Side-chain choices for an antibody against the RNF149 PA domain

The PA domain of the human E3 ubiquitin-protein ligase RNF149 poses a problem of mixed chemistry. The site considered here, built largely from loops, combines acidic and basic side chains, exposed backbone and nonpolar surface. A binder must cover the nonpolar groups while replacing the hydrogen bonds that the polar ones would otherwise make with water.

Target sequence: SSPKEGAHGLVGVPWAPGGDLEGCAPDTRFFVPEPGGRGAAPWVALVARGGCTFKDKVLVAARRNASAVVLYNEERYGNITLPMSHAGTGNIVVIMISYPKGREILELV

Starting antibody Fv: VH: QVQLVQSGAEVKKPGSSVKVSCKASGYTFNFAAVHWVRQAPGQGLEWMGEILPITGTTDYNQRFKGRVTITADESTSTAYMELSSLRSEDTAVYYCARTTEEIPLALAIWGQGTLVTVSS VL: DIVMTQTPLSLSVTPGQPASISCRSSQSLLSSDGSNLLHWYLQKPGQSPQLLIYEASNRASGVPDRFSGSGSGTDFTLKISRVEAEDVGVYYCMQTRQIPDTFGQGTKLEIK

This is the structural model for those sequences.
Amino acid sequence: SSPKEGAHGLVGVPWAPGGDLEGCAPDTRFFVPEPGGRGAAPWVALVARGGCTFKDKVLVAARRNASAVVLYNEERYGNITLPMSHAGTGNIVVIMISYPKGREILELV
Amino acid sequence: QVQLVQSGAEVKKPGSSVKVSCKASGYTFNFAAVHWVRQAPGQGLEWMGEILPITGTTDYNQRFKGRVTITADESTSTAYMELSSLRSEDTAVYYCARTTEEIPLALAIWGQGTLVTVSS
Amino acid sequence: DIVMTQTPLSLSVTPGQPASISCRSSQSLLSSDGSNLLHWYLQKPGQSPQLLIYEASNRASGVPDRFSGSGSGTDFTLKISRVEAEDVGVYYCMQTRQIPDTFGQGTKLEIK
Repeated sequence: SSPKEGAHGLVGVPWAPGGDLEGCAPDTRFFVPEPGGRGAAPWVALVARGGCTFKDKVLVAARRNASAVVLYNEERYGNITLPMSHAGTGNIVVIMISYPKGREILELV
Repeated sequence: QVQLVQSGAEVKKPGSSVKVSCKASGYTFNFAAVHWVRQAPGQGLEWMGEILPITGTTDYNQRFKGRVTITADESTSTAYMELSSLRSEDTAVYYCARTTEEIPLALAIWGQGTLVTVSS
Repeated sequence: DIVMTQTPLSLSVTPGQPASISCRSSQSLLSSDGSNLLHWYLQKPGQSPQLLIYEASNRASGVPDRFSGSGSGTDFTLKISRVEAEDVGVYYCMQTRQIPDTFGQGTKLEIK
């Protein structure tokens, strides 16, 4: 698979009225560009930090069958990330990337 | 319910240092930034700096120009602020305050404050 | 440093009447994601500050709905629709768009 489509075709972003990227609303839906993989192939939810707890974001994403959650940090913190060893819950792996990396990924979706 | 409990009031001489502690209780300390804010008697609020305890990353108000050092000890859920080369104008109440996962950029929880008096 | 200017610096309000506090910043507080990084705190007499409004318009948990925030960019307003006795204290705006974080001078609200 191509690096762009393979990696980013497995990335789901929140699709909600008002443009909420935090993935906090209980009824949050995700746009996942890979048409054949929704129910069987893993995809990763990409959400912004803030608005609710990390655990809430994980629960929302899991409800939509995400395999993992990637959070991007606040713009204030530049390239800084938080180790997520204390944030993971249940069956879902959680990692944090920097704000610039999160924005880069969002522009490719 | 998260609480921040600060160390007690201190009286210091000019030229000395003070180290104020801020212990978090009730919840995991690590994901929120801890900030320090001071208030001189009858005056407004002045931001001193912050720490992200999980990474140890700090940022300081350059107004204090190396006199302030903020640290955190994850094992005791305690943040510290040390102010060196004290002067009478450093007399103030020193607050610790923190963000939350929900509100990462605003100070949602405040300690009770620590009065530091610098007298010659 | 971003300078935060509050007006008025003192406000005397009859109970039940509205109050409005203005906060102006020397630079835009709008983040790249469109959030306004301006927050409001109340410091009641003898107490630590408490968060009222974050990101210009969001009420913190437990804050009565008579408090509302509005504004964008450089001009922000905190409104109290009906002032009550427990609203007495000093109100501060704070920006977190640029380090160092900075506060307005404070607005003292009194009942009378």

Every structure here is predicted, and every judgment of binding is computed from those structures rather than measured. Numbering is sequential along each chain, and antibody residues are marked heavy or light.

In the starting design, heavy F31 lies against target F54, L82, M84 and H86, while heavy E101 and E102 hydrogen-bond to the target backbone. Heavy E50 and light D101 form salt bridges with target R76, and light R97 pairs with target E75. Each candidate is compared with the baseline, the best design up to that point.

1. The combination of heavy F31Y/T57K and light S35K is predicted to help binding. Heavy Y31 keeps the contacts of the phenylalanine and, now bearing a hydroxyl, adds hydrogen bonds to the backbone of target P83 and H86. Light K35 forms salt bridges with target E22 and E74, where serine had no lasting partner. Heavy K57 gives up the threonine's contact with target I80. The new polar bonds plausibly account for the gain, but no change is isolated. This candidate becomes the baseline.

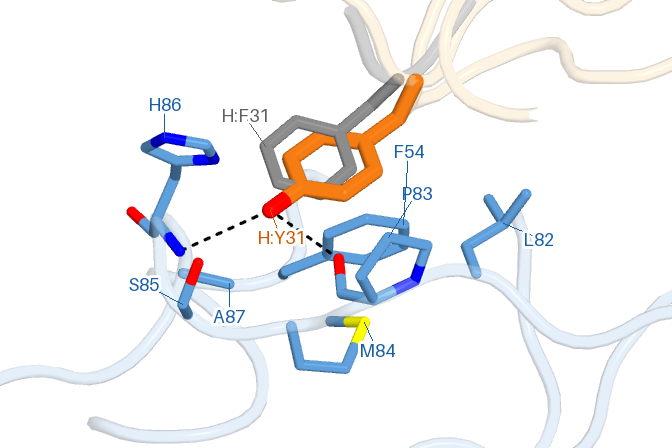
Heavy F31Y near target F54, P83, M84 and H86, with the old side chain gray, the new one orange and target residues blue. Each close-up shows one of several predicted models, with close polar atoms joined by dashes; a bond that most other predictions lack is treated as absent in the text.

2. If the binder undergoes heavy E102N, the complex is expected to form about as readily. The hydrogen bond to target G51 joins backbone to backbone and survives, while packing shifts from target C52 and T53 to G51 and C52. Heavy Y31 loses touch with target H86. The negative charge appears dispensable here, but removing it gains nothing, so the baseline stands.

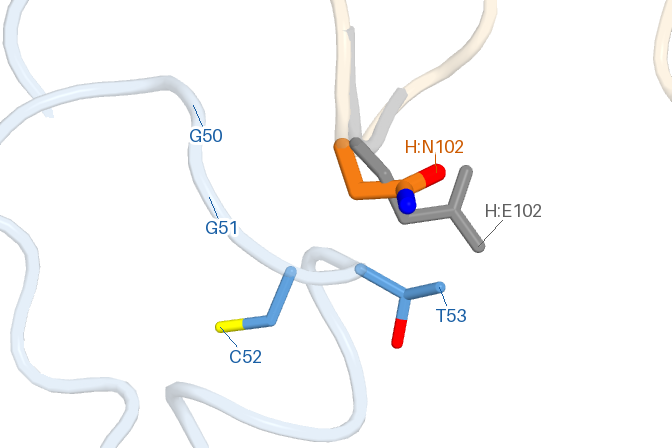
Heavy E102N beside target G50, G51, C52 and T53.

3. Following heavy E102Y, predicted binding is reduced. Tyrosine makes the same contacts as asparagine, bonding through its backbone to target G51 and resting against G51 and C52, and heavy Y31 again loses target H86. These contacts do not explain the difference, although a bulky ring may be harder to fit beside this loop. Glutamate stays.

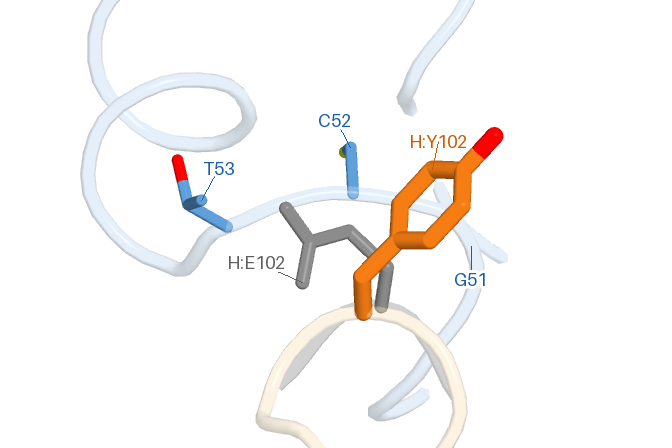
Heavy E102Y beside target G51, C52 and T53.

4. Heavy E101Y with light K35Y/I99Y greatly hurts modelled binding, and the antibody can no longer be placed reliably on the target. In the baseline, heavy E101 hydrogen-bonds to the backbone of target F54, light K35 pairs with target E22 and E74, and light I99 touches target R76. The tyrosines remove charges and add bulk, either of which could be responsible. None is kept.

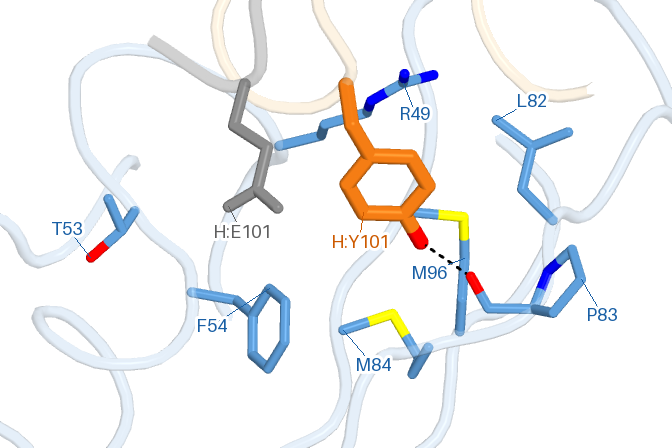
Heavy E101Y with target R49, T53, F54 and M84.

5. With heavy Y31L, the complex is expected to form far less readily. Leucine keeps the backbone hydrogen bond to target R49, still meets F54, L82 and M84, and also reaches target M96. However, it loses the packing against target H86 and the hydrogen bonds to the P83 and H86 backbone. Nonpolar character alone seems insufficient, which points to the flat ring, its hydroxyl or both. Tyrosine is retained.

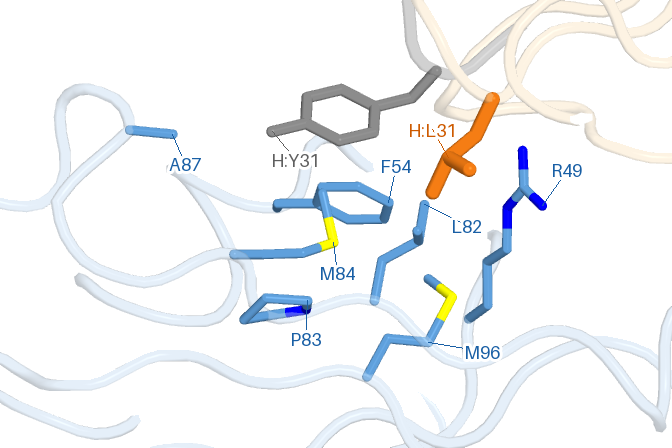
Heavy Y31L among target R49, F54, L82, M84 and M96.

6. Following heavy F29S/T55D and light D101L, computed binding is reduced. Heavy position 29 has no lasting target contact before or after. Heavy D55, like the threonine, only grazes target T81, L82 and P83, but it brings a charge near mostly nonpolar surface. Light L101 exchanges a salt bridge with target R76 for packing, while heavy L105 and light I99 lose contact with that arginine. This candidate cannot apportion the cost among its changes, and it is set aside.

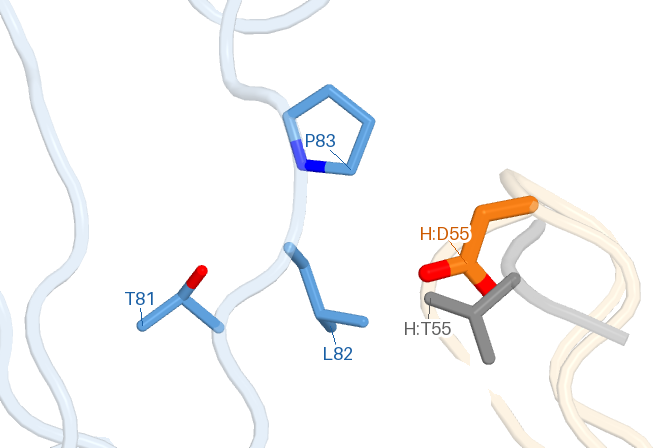
Heavy T55D next to target T81, L82 and P83.

7. Light D33L is predicted to hurt binding slightly. The aspartate rests against target Y99, whereas leucine also reaches target Y72 and R103. Meanwhile, light S32 trades its backbone hydrogen bond to target E75 for a bond to target Y99, and heavy Y31 loses target H86. Wider contact need not be better contact: an acid may suit the neighborhood of an arginine better than a hydrocarbon does. The baseline keeps aspartate.

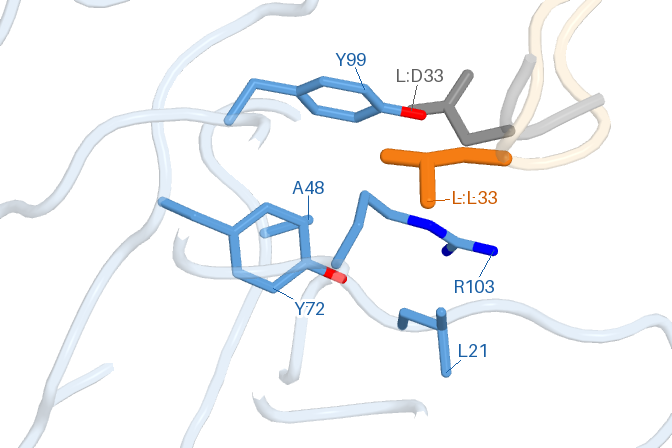
Light D33L near target Y72, Y99 and R103.

8. If the binder undergoes heavy A33Y, the complex is predicted to form far less readily. Alanine only brushes target Y77, and tyrosine packs against it. Yet nearby heavy Y31 loses its hydrogen bonds to the backbone of target P83 and H86, bonding to that of S85 instead. A reasonable inference is that the large ring lacks room and shifts the surrounding loops. Alanine remains.

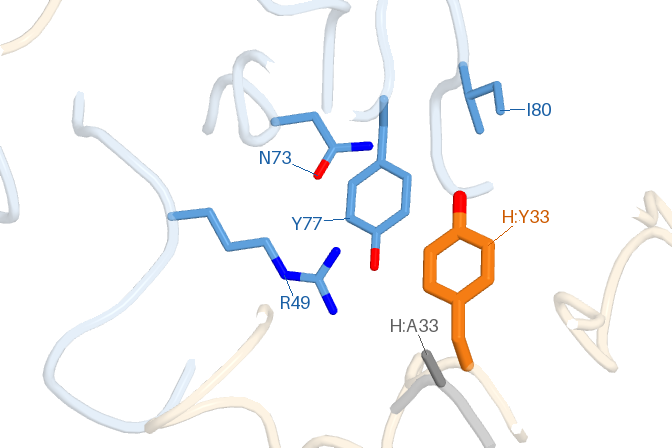
Heavy A33Y with target R49, N73, Y77 and I80.

9. After heavy Y31F/E101G and light D33N, predicted binding is sharply reduced, and no dependable arrangement of the complex emerges. Heavy position 31 loses its hydroxyl, and light position 33 loses its charge beside target Y99. Glycine removes the heavy-chain glutamate that lay against target T53 and F54, and may also loosen the loop. Candidate 4 likewise replaces heavy E101, which suggests, without establishing, that this residue matters. The baseline is unchanged.

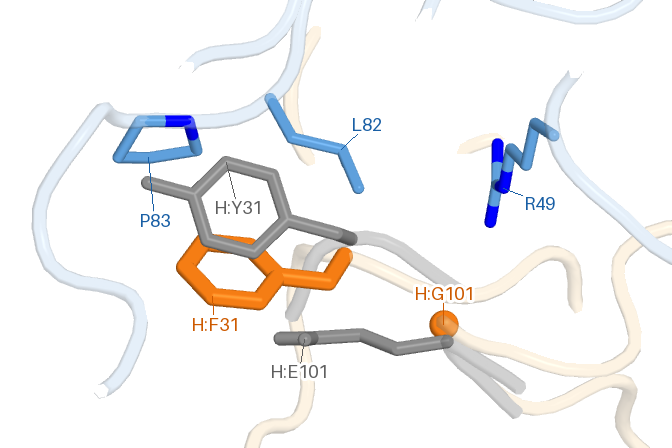
Heavy Y31F/E101G near target R49, L82 and P83, with the old binder superimposed on the new pose.

10. Heavy Y31M/E102M/L105R severely hurts computed binding, leaving the new contacts too uncertain to interpret. Flexible methionines replace the ring beside target F54 and the glutamate beside target C52. Arginine replaces a leucine lying against target E74 and R76, where a positive charge could be attracted by the former but repelled by the latter. The effects cannot be separated, and none of the changes is carried forward.

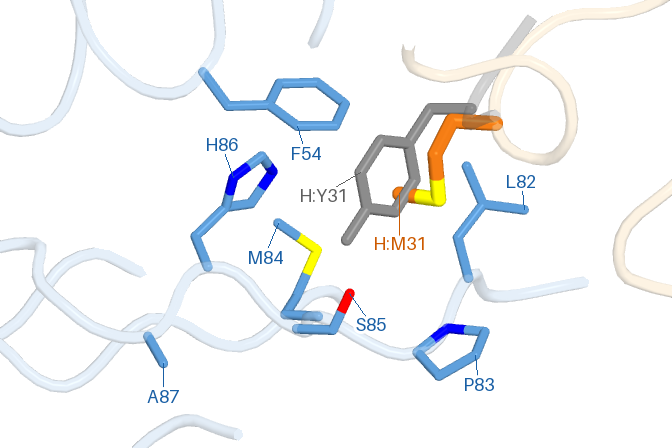
Heavy Y31M among target F54, L82, M84 and H86.

11. With heavy F29S alone, the complex is expected to form less readily. Neither side chain holds a steady contact with the target, so the effect is presumably indirect. The phenylalanine may brace the loop carrying heavy Y31, which here shifts from target H86 toward S85 and P83. This change could therefore contribute to the loss in candidate 6. Phenylalanine is kept.

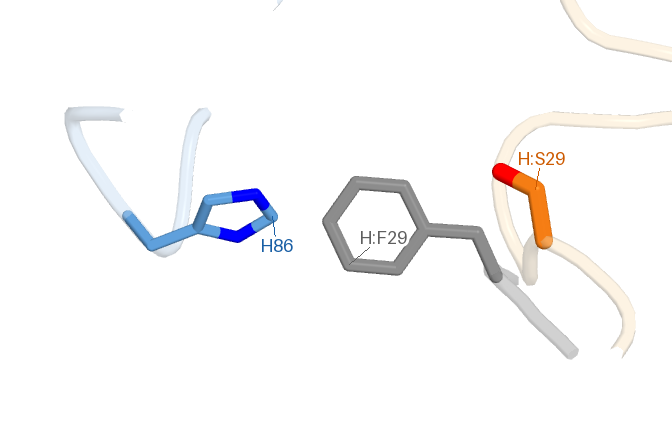
Heavy F29S shown with target H86.

12. Following light T96W, predicted binding is essentially unaltered. Tryptophan preserves the backbone hydrogen bond to target R76 and adds packing against it. Elsewhere, heavy Y27 gains a hydrogen bond to target H86, while heavy Y31 loses its bonds to target R49 and H86. Gains and losses may simply cancel, and the baseline retains threonine.

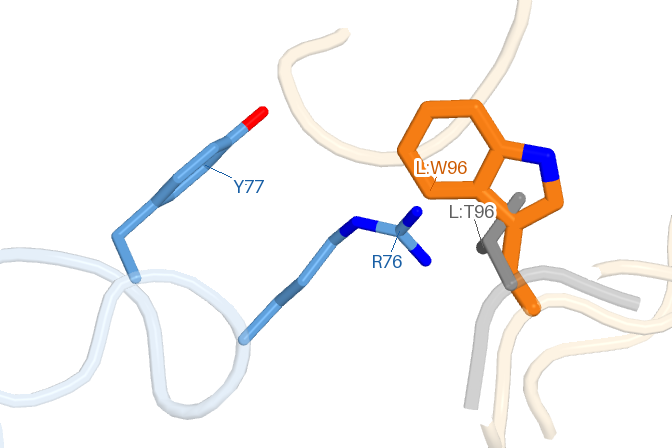
Light T96W beside target R76 and Y77.

13. Heavy T55I helps modelled binding. Threonine merely skims target T81, L82 and P83, whereas isoleucine settles against L82. Both side chains branch at the beta carbon, but isoleucine carries an ethyl group in place of the hydroxyl. It probably preserves the local shape while giving the target leucine a larger nonpolar partner. This candidate becomes the baseline.

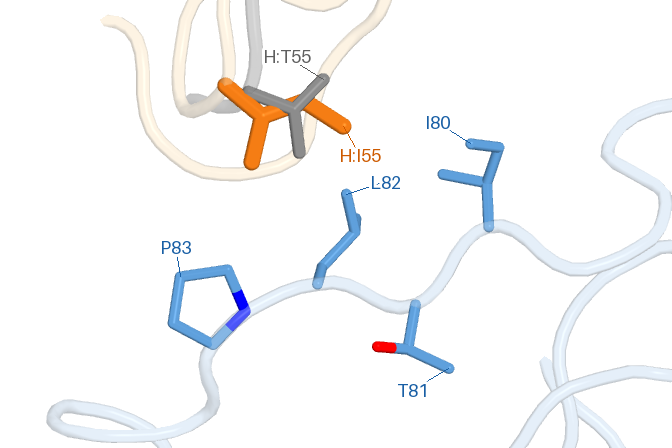
Heavy T55I next to target I80, T81, L82 and P83.

14. If the binder undergoes light D101L, the complex is predicted to form slightly more readily. Packing against target R76 replaces the salt bridge. Light T96 and I99 lose their contacts with that arginine, and heavy L105 moves from it to target Y77. Because heavy E50 still pairs with target R76, another acid may not repay the cost of shedding its water. The small gain suggests that this change is not the liability in candidate 6, although the backgrounds differ. It joins the baseline.

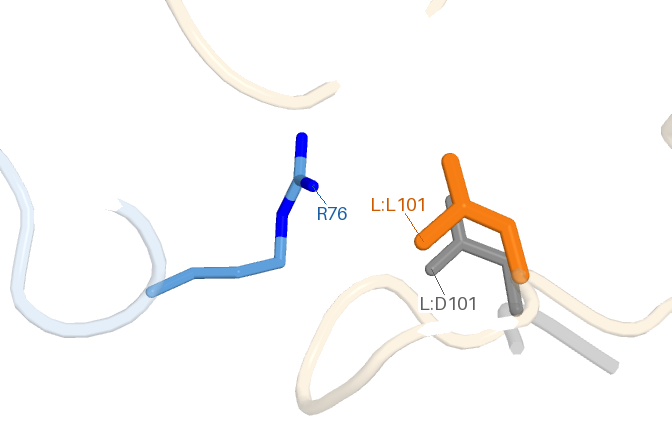
Light D101L beside target R76.

15. Following heavy I55Q, computed binding is greatly reduced. In the current baseline, isoleucine covers target L82 and P83, and glutamine exchanges that packing for a hydrogen bond to the backbone of target T81. Heavy I54 also loses target L82, and heavy E50 loses its hydrogen bond to target Y77. Together with the threonine and aspartate variants, this is consistent with a preference for a nonpolar side chain. Isoleucine stays.

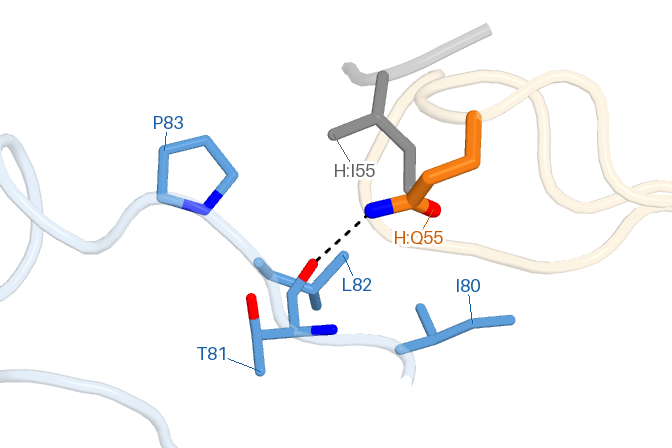
Heavy I55Q next to target I80, T81, L82 and P83.

16. Heavy Y31K is predicted to hurt binding severely, with no trustworthy placement of the antibody. In this baseline, the tyrosine lies against target F54 and M84 and bonds through its backbone to target R49. Lysine would put a flexible, positively charged chain beside nonpolar groups and an arginine, a likely mismatch in both shape and charge. The baseline stands.

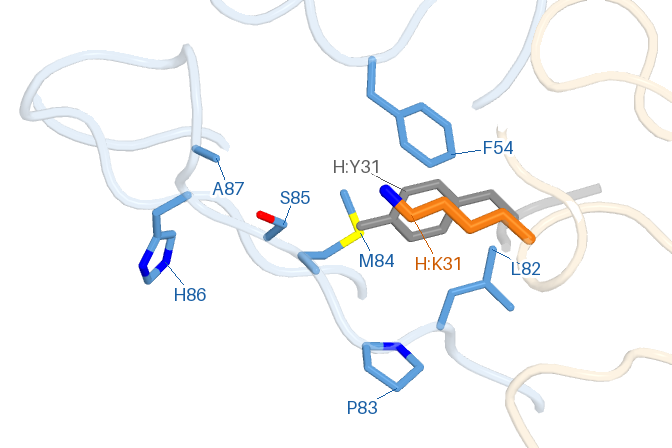
Heavy Y31K among target F54, L82, M84 and H86.

The best design overall is candidate 14, which carries heavy F31Y/T55I/T57K and light S35K/D101L. It is predicted to bind far better than the starting design, and its interface is modelled with moderate confidence.

Final sequence: VH: QVQLVQSGAEVKKPGSSVKVSCKASGYTFNYAAVHWVRQAPGQGLEWMGEILPIIGKTDYNQRFKGRVTITADESTSTAYMELSSLRSEDTAVYYCARTTEEIPLALAIWGQGTLVTVSS VL: DIVMTQTPLSLSVTPGQPASISCRSSQSLLSSDGKNLLHWYLQKPGQSPQLLIYEASNRASGVPDRFSGSGSGTDFTLKISRVEAEDVGVYYCMQTRQIPLTFGQGTKLEIK

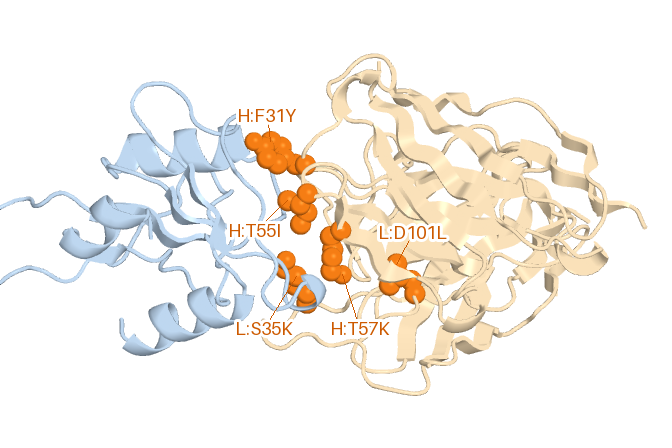
The whole final complex, with the target pale blue, the binder pale orange and the side chains that differ from the start as orange spheres.

On the nonpolar part of this target, the predictions favor an aromatic ring at heavy 31, against target F54 and M84, and aliphatic side chains at heavy 54 and 55, against target L82 and P83. Tyrosine fares far better than leucine or lysine at heavy 31, although it is never compared with phenylalanine in isolation.

On the charged part, the favored design pairs light K35 with target E22 and E74, light R97 with target E75, and heavy E50 with target R76, though none of these pairs is tested alone. Leucine is slightly preferred to another acid at light 101. Heavy E101 and E102 hold the target backbone, and the latter position tolerates asparagine.

The predictions also favor keeping heavy A33 small, heavy F29 in place and, more weakly, aspartate at light 33. They weigh against tyrosine at heavy 33 or 102, a positive charge at heavy 31, and polar side chains at heavy 55, even when these offer a new contact.